The target is a DUF11 domain-containing protein from Methylotenera sp., and the sequence used may represent just one domain. Its binding site spans several beta strands and their neighboring loops, mixing hydrophobic and polar side chains.

Target sequence: MNYSRMTSLLASALLLSTLSLSAFAAGSIELKSIAEVEKNTTNKDGKKETKRIIAKKVPPDGIVIYTTSFKNVGNKPAGNIVINNPIAEHTEYVADSAMGYNTDITFSADAGKNFASPEKLTVTSADGKVRPALASDYTHIKWTYKGELAEGKTSEVSFKAKVK

The starting design was an 81-residue minibinder: QEEEEIEEALEEAIEEYSEEEAEEAREYARKLKNKGLLYVLLNLLQQTVTVEDDNGQPVRKKVPVQNIRQLLEQVEEEEEE

Co-folded model of the target and the binder:
Amino acid sequence: MNYSRMTSLLASALLLSTLSLSAFAAGSIELKSIAEVEKNTTNKDGKKETKRIIAKKVPPDGIVIYTTSFKNVGNKPAGNIVINNPIAEHTEYVADSAMGYNTDITFSADAGKNFASPEKLTVTSADGKVRPALASDYTHIKWTYKGELAEGKTSEVSFKAKVK
Amino acid sequence: QEEEEIEEALEEAIEEYSEEEAEEAREYARKLKNKGLLYVLLNLLQQTVTVEDDNGQPVRKKVPVQNIRQLLEQVEEEEEE
Repeated sequence: MNYSRMTSLLASALLLSTLSLSAFAAGSIELKSIAEVEKNTTNKDGKKETKRIIAKKVPPDGIVIYTTSFKNVGNKPAGNIVINNPIAEHTEYVADSAMGYNTDITFSADAGKNFASPEKLTVTSADGKVRPALASDYTHIKWTYKGELAEGKTSEVSFKAKVK
Repeated sequence: QEEEEIEEALEEAIEEYSEEEAEEAREYARKLKNKGLLYVLLNLLQQTVTVEDDNGQPVRKKVPVQNIRQLLEQVEEEEEE
């Protein structure tokens, strides 16, 4: 990088106070994610209950709840919102756990090449035989928000995965 | 072997971040002693959200590394039974 390019980048940072309009005019979605661990406890009445606490330690075979909120901080309705979440190695999707108000939820078992609803998703074994996909086969979750998210509104999606 | 797989996944997940954020993510991952938390970090780093801009073009958004760190580092002070 020559000196002229470095000066241009620094001037662009200063001029970005003047050029920030184009960056702020691009669809503005604010993302926040949390991860929580299910904790089974017994309350003072001796009844069992499951608590969700922010994940600080994940025990062996722990179930983690991932919640992502998205807020439209722009000045226009935001459309075609798609949340794509790979399922990390050494974790396994908990069947039927994906949630998202006003979303269509689809899954991939082939590294994001094909997405389908759970009842339609299949895997092809090495011998060419097709079987229904199991939650342990899932590699990705995709939420497609239906319609537009109005200015100032927030929505969220969530799913659970077990750490192996 | 598992640590090698985690390192590969981390490097893939941070490719879409700026070099400053990528280094921040690497430093944080090195501090994590619990492998379960490393997998949580990887899940959060890999998430993307696509939204249309004003011209109908898709824009990819990711959760800032600083926000992920703040979330995970604040757990001790807010944990309740």

All structures and binding outcomes here were computed, and none was measured in an assay.

At the start, the binder's first strand paired with the target's backbone at Gly79, Val82 and Asn84, while its third and fourth helices lay against nearby side chains. Each round modified the parent sequence, meaning the best design up to that point. Substitutions always refer to the binder.

In round one, the binder with Val51Ile was predicted to bind about as avidly as the parent sequence. Both side chains rested against the target's Ile29 and Ile81 from the first strand. This hydrophobic spot apparently had room for an extra methyl group without rewarding it, and valine stayed.

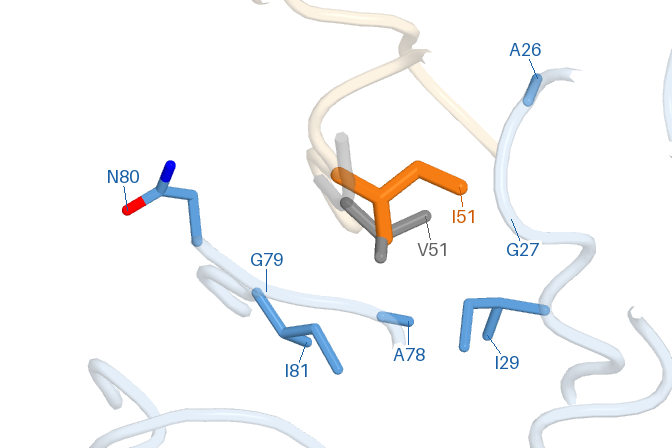
Val51Ile near the target's Ile29 and Ile81, with the old side chain gray, the new one orange and target residues blue. Throughout, dashed lines are the polar contacts of just the one model drawn; some don't hold up in repeat predictions, and the text doesn't count them.

Round two made Gln47Ala, and predicted binding improved. The glutamine, in the loop before the first strand, had hydrogen-bonded to the target's Ser33, Thr68 and Asn85, whereas alanine only grazed Asn84, Asn85 and Pro86. Perhaps those bonds did not repay the cost of fitting a long polar side chain there and stripping away its water. Ala47 joined the parent sequence.

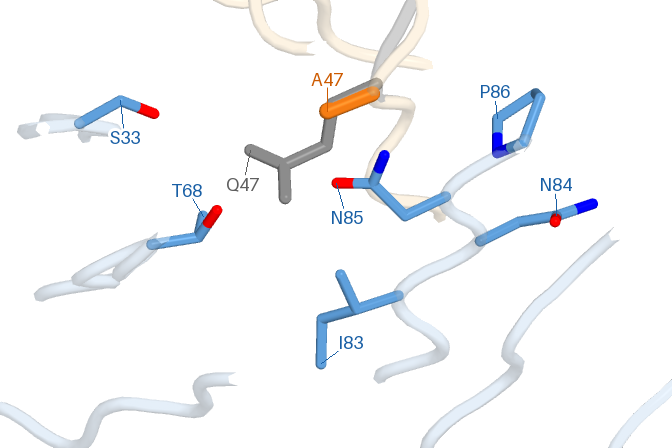
Gln47Ala with the target's Ser33, Thr68, Asn85 and Pro86.

Round three tried Val75Thr, and modelled binding held steady. In the fourth helix, valine had leaned on the target's Lys56, which the similarly shaped but more polar threonine scarcely reached. That contact seemed to matter little, and the substitution was set aside.

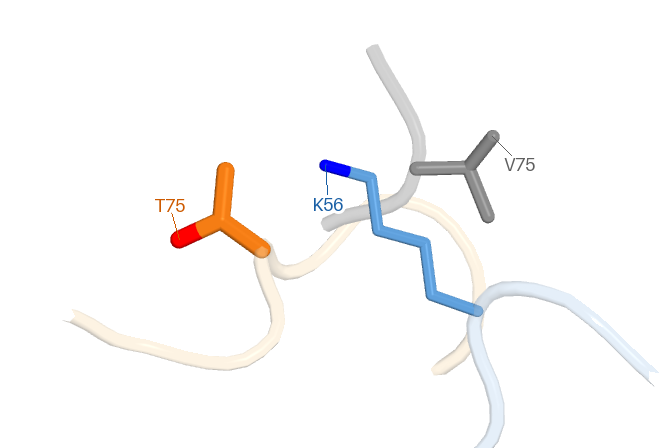
Val75Thr beside the target's Lys56, with the old binder laid onto the new pose.

For Glu2His, in round four, the prediction was essentially no change. The first-helix glutamate had touched the target's His90, while histidine found no lasting partner. The contact looked dispensable, and Glu2 remained.

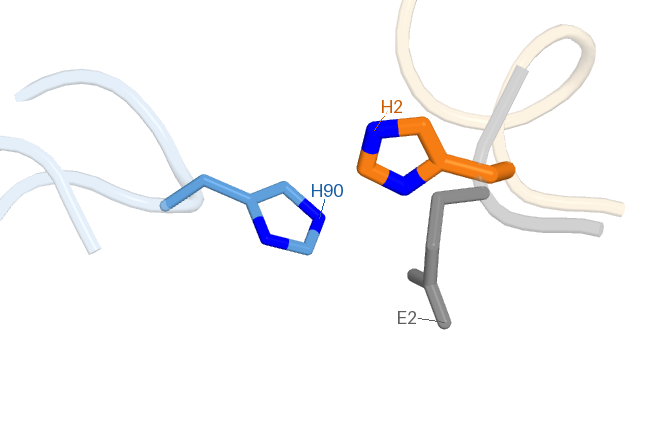
Glu2His and the target's His90.

Round five's Leu37Val + Glu78Gln variant also showed unchanged binding in the model. Shortening third-helix Leu37 loosened its contact with the target's Lys56, and neutralizing fourth-helix Glu78 removed a salt bridge to the same lysine. The binder's Asn34 gained a hydrogen bond to the backbone of the target's Val58, which may have compensated. Neither substitution was kept.

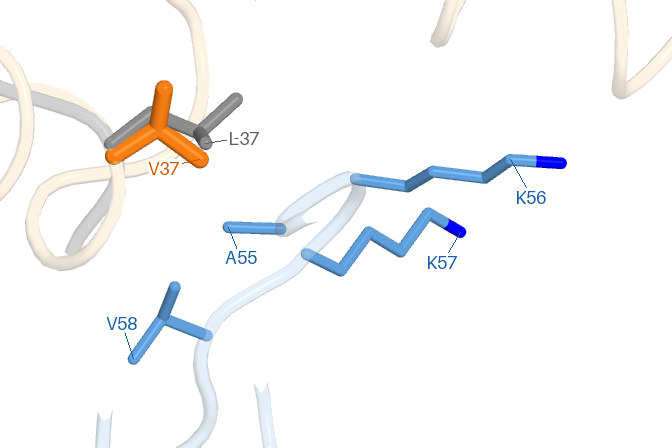
Leu37Val beside the target's Ala55, Lys56, Lys57 and Val58.

Round six modified the binder through Ala47Asn + Thr48Leu, and its predicted affinity stayed level. Asparagine hydrogen-bonded to the target's Thr68 and lay against Asn85. Leucine preserved the first strand's pairing with the target's Asn84, a backbone bond that does not require threonine. The pair was not carried forward.

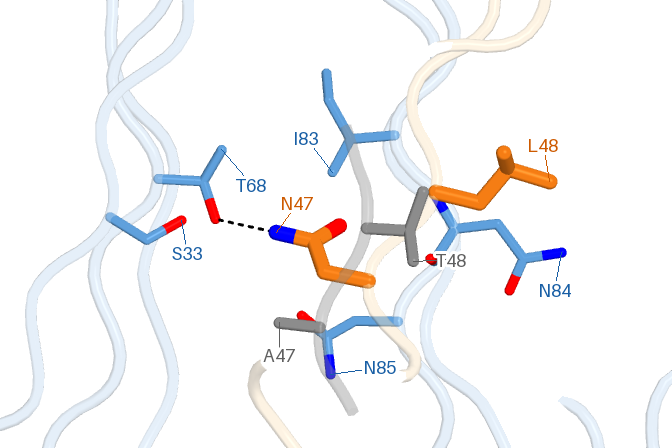
Ala47Asn + Thr48Leu with the target's Thr68, Asn84 and Asn85.

In round seven, the binder with Gln46Ser + Asn67Thr was expected to bind more avidly than the parent sequence. Third-helix Ser46 touched the target's Pro86 just as glutamine had, and fourth-helix Thr67 lost asparagine's faint contact with the target's Leu31. These contacts did not explain the gain, and neither substitution could be credited alone. Both were adopted.

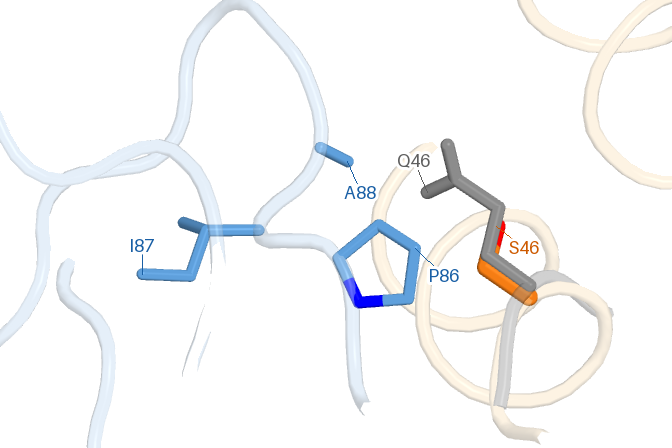
Gln46Ser next to the target's Pro86, Ile87 and Ala88.

With Leu44Glu + Glu78Tyr, in round eight, predicted binding was severely compromised. Third-helix Leu44 had nestled against the target's Ala35 and Tyr66. Glutamate traded those contacts for a hydrogen bond to Ser33, and the binder's Asn43 lost its bonds to Tyr66 and Asn85. Position 78 made no steady contact before or after, so a charge on a hydrophobic patch was the likelier culprit, though it was not tested alone. The pair was rejected.

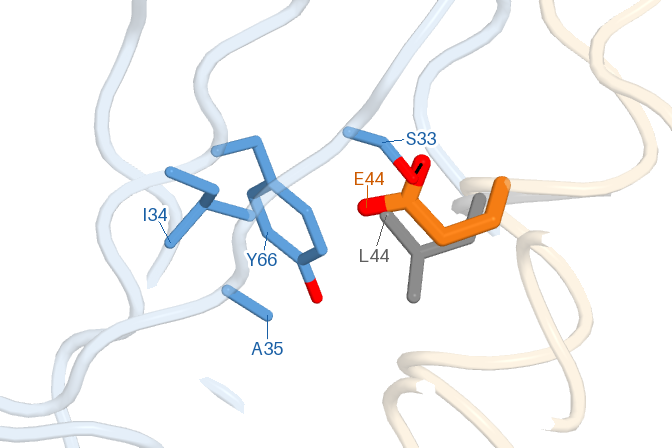
Leu44Glu with the target's Ser33, Ala35 and Tyr66.

Round nine tried Ala47Gln, and modelled binding dropped. The restored glutamine recovered its hydrogen bonds to the target's Ser33, Thr68 and Asn85, but the binder's Asn43 rearranged and lost its hold on the target's Ala88. Since the shorter asparagine had been tolerated at 47 alongside Thr48Leu, glutamine's length may have been the trouble. Alanine stayed.

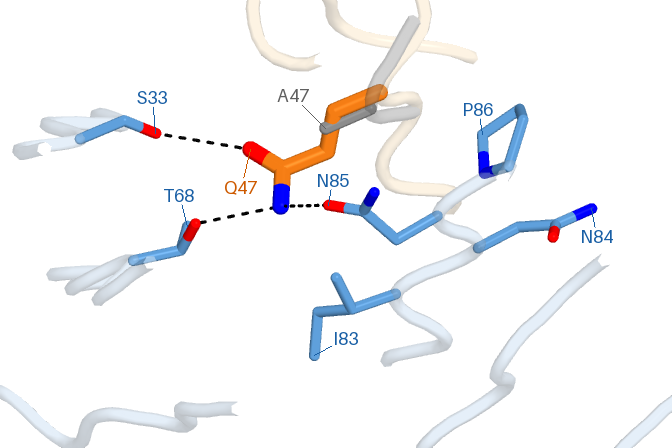
Ala47Gln with the target's Ser33, Thr68, Ile83 and Asn85.

The predicted change for Asn43Gln, in round ten, was an increase in binding. This third-helix residue gave up hydrogen bonds to the target's Tyr66 and Asn85 but still lay against Tyr66 and Ala88 and bonded to the Ala88 backbone. It also reached Phe159 and the backbone of Pro86. The extra methylene plausibly added nonpolar contact while placing the amide better, and Gln43 entered the parent sequence.

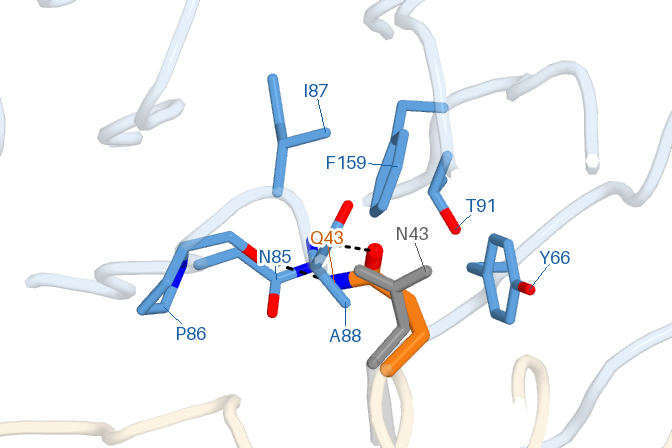
Asn43Gln among the target's Tyr66, Pro86, Ala88 and Phe159.

Round eleven's Leu37Glu + Val40Asp variant showed far poorer predicted binding, and the complex could not be modelled with confidence. In the parent's third helix, Val40 had sat against the target's Val64, while Leu37 brushed Ala55 and Lys56. Burying a carboxylate near Val64 would be costly, but without a reliable structure or separate tests, that explanation remained tentative. Both substitutions were discarded.

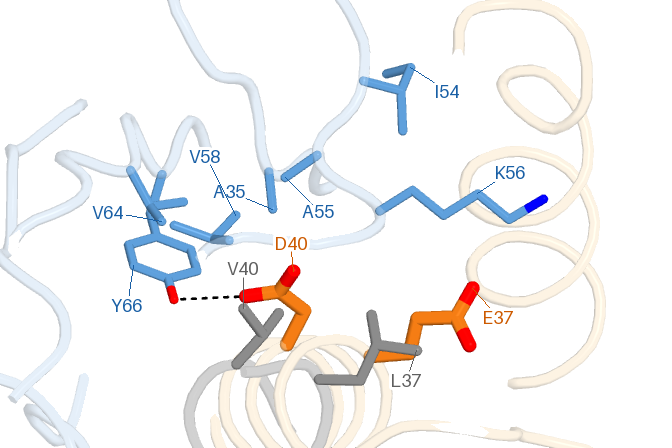
Leu37Glu + Val40Asp near the target's Ala55, Lys56, Val64 and Tyr66.

Round twelve introduced Tyr39Leu, and computed affinity held steady. This third-helix position kept its contact with the target's His90 but lost Val163. Elsewhere, the binder's Glu2 settled against His90 and its Lys35 bonded to the backbone of the target's Lys164. The aromatic ring seemed replaceable, but Tyr39 was retained.

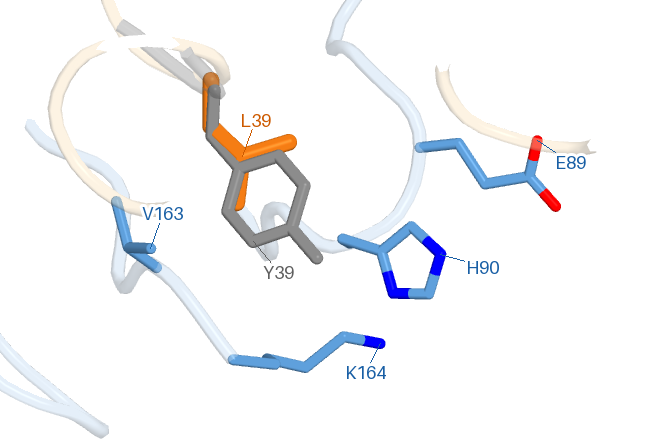
Tyr39Leu with the target's His90, Val163 and Lys164.

In round thirteen, the binder with Thr48Arg was predicted to bind less avidly than the parent sequence. The backbone bond to the target's Asn84 survived, while the binder's Val63 lost contact with Lys32 and its Leu37 gained contact with Ala55. These shifts offered no clear explanation. Leucine had been tolerated here alongside Ala47Asn, so arginine's charge or length may have been unwelcome. Threonine stayed.

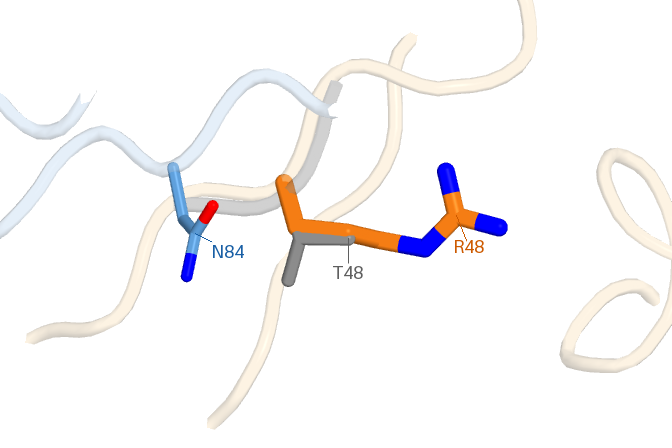
Thr48Arg opposite the target's Asn84.

Round fourteen made Glu78Asp, which left predicted binding untouched. Both acidic side chains only skimmed the target's Lys56, suggesting that this fourth-helix position was peripheral. The parent sequence stood.

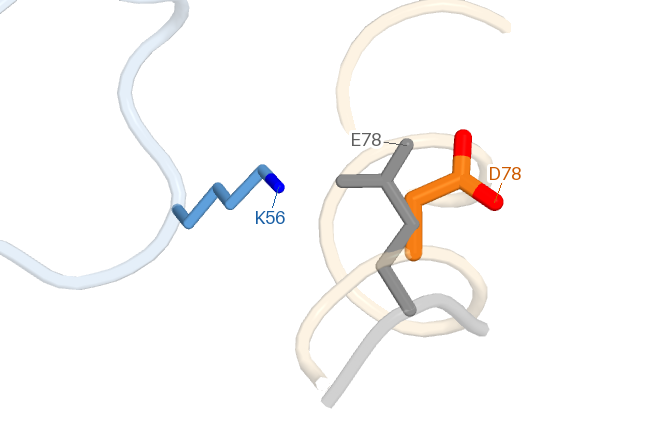
Glu78Asp near the target's Lys56.

Round fifteen tried Glu2Asp, and modelled binding again held level. The shorter side chain lost glutamate's fleeting contact with the target's His90, with as little consequence as the earlier histidine. It was not kept.

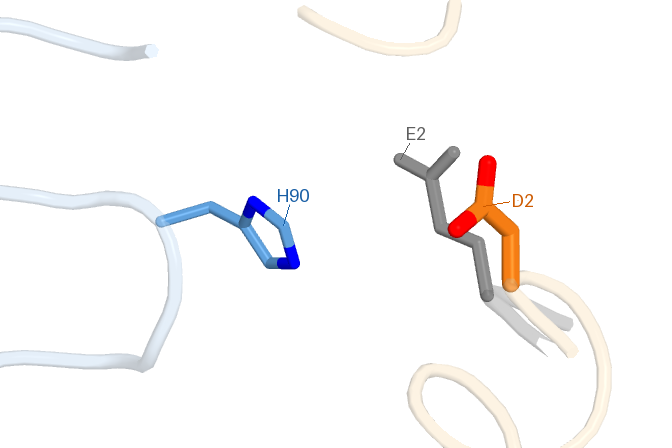
Glu2Asp and the target's His90.

For Asn34His, in round sixteen, the model indicated no real change in binding. This loop residue swapped contact with the target's Lys57 for Val58, and the binder's Val75 slipped away from the target's Ile54. The exchange appeared roughly even, and Asn34 remained.

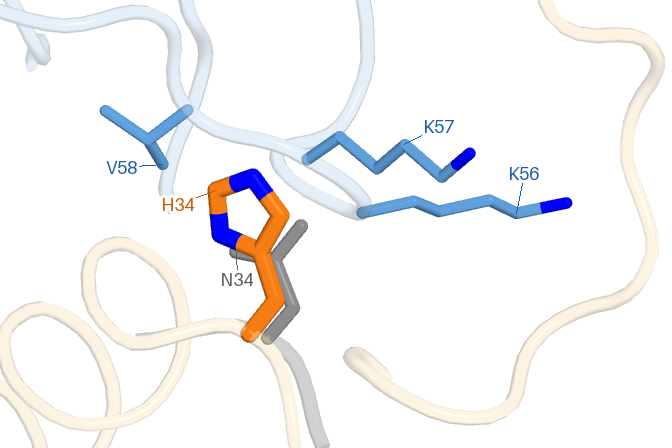
Asn34His beside the target's Lys56, Lys57 and Val58.

The best design overall came from round ten and carried Asn43Gln + Gln46Ser + Gln47Ala + Asn67Thr. It was predicted to bind far better than the starting design, with a confidently modelled interface.

Final sequence: QEEEEIEEALEEAIEEYSEEEAEEAREYARKLKNKGLLYVLLQLLSATVTVEDDNGQPVRKKVPVQTIRQLLEQVEEEEEE

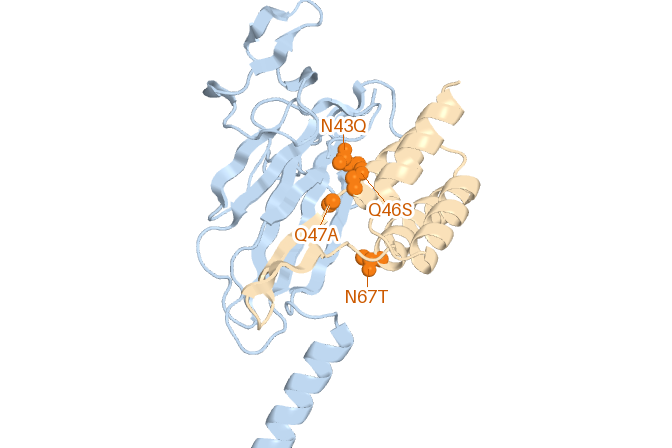
The final complex, with the target pale blue, the binder pale orange and side chains that differ from the start as orange spheres.

For this target, the predictions favor a binder strand whose positions 48, 50 and 52 pair with the target's backbone at Asn84, Val82 and Gly79. Beside those bonds, hydrophobic side chains at 49 and 51 cover the target's Leu31, Ile83, Ile29 and Ile81. On the binder's third helix, the models favor nonpolar residues at 40 and 44, facing Val64 and Tyr66, and glutamine at 43, reaching Phe159 and the backbone of Pro86 and Ala88. They also favor a small residue such as alanine at 47, and Ser46 with Thr67 as a pair.

Binder positions 2, 34, 39, 75 and 78 appear more forgiving. The predictions argue against glutamine at 47, arginine at 48 and, on the evidence of paired substitutions, acidic residues on the helix face formed by 37, 40 and 44. At this site, they favor side chains that fit over those that merely add hydrogen bonds.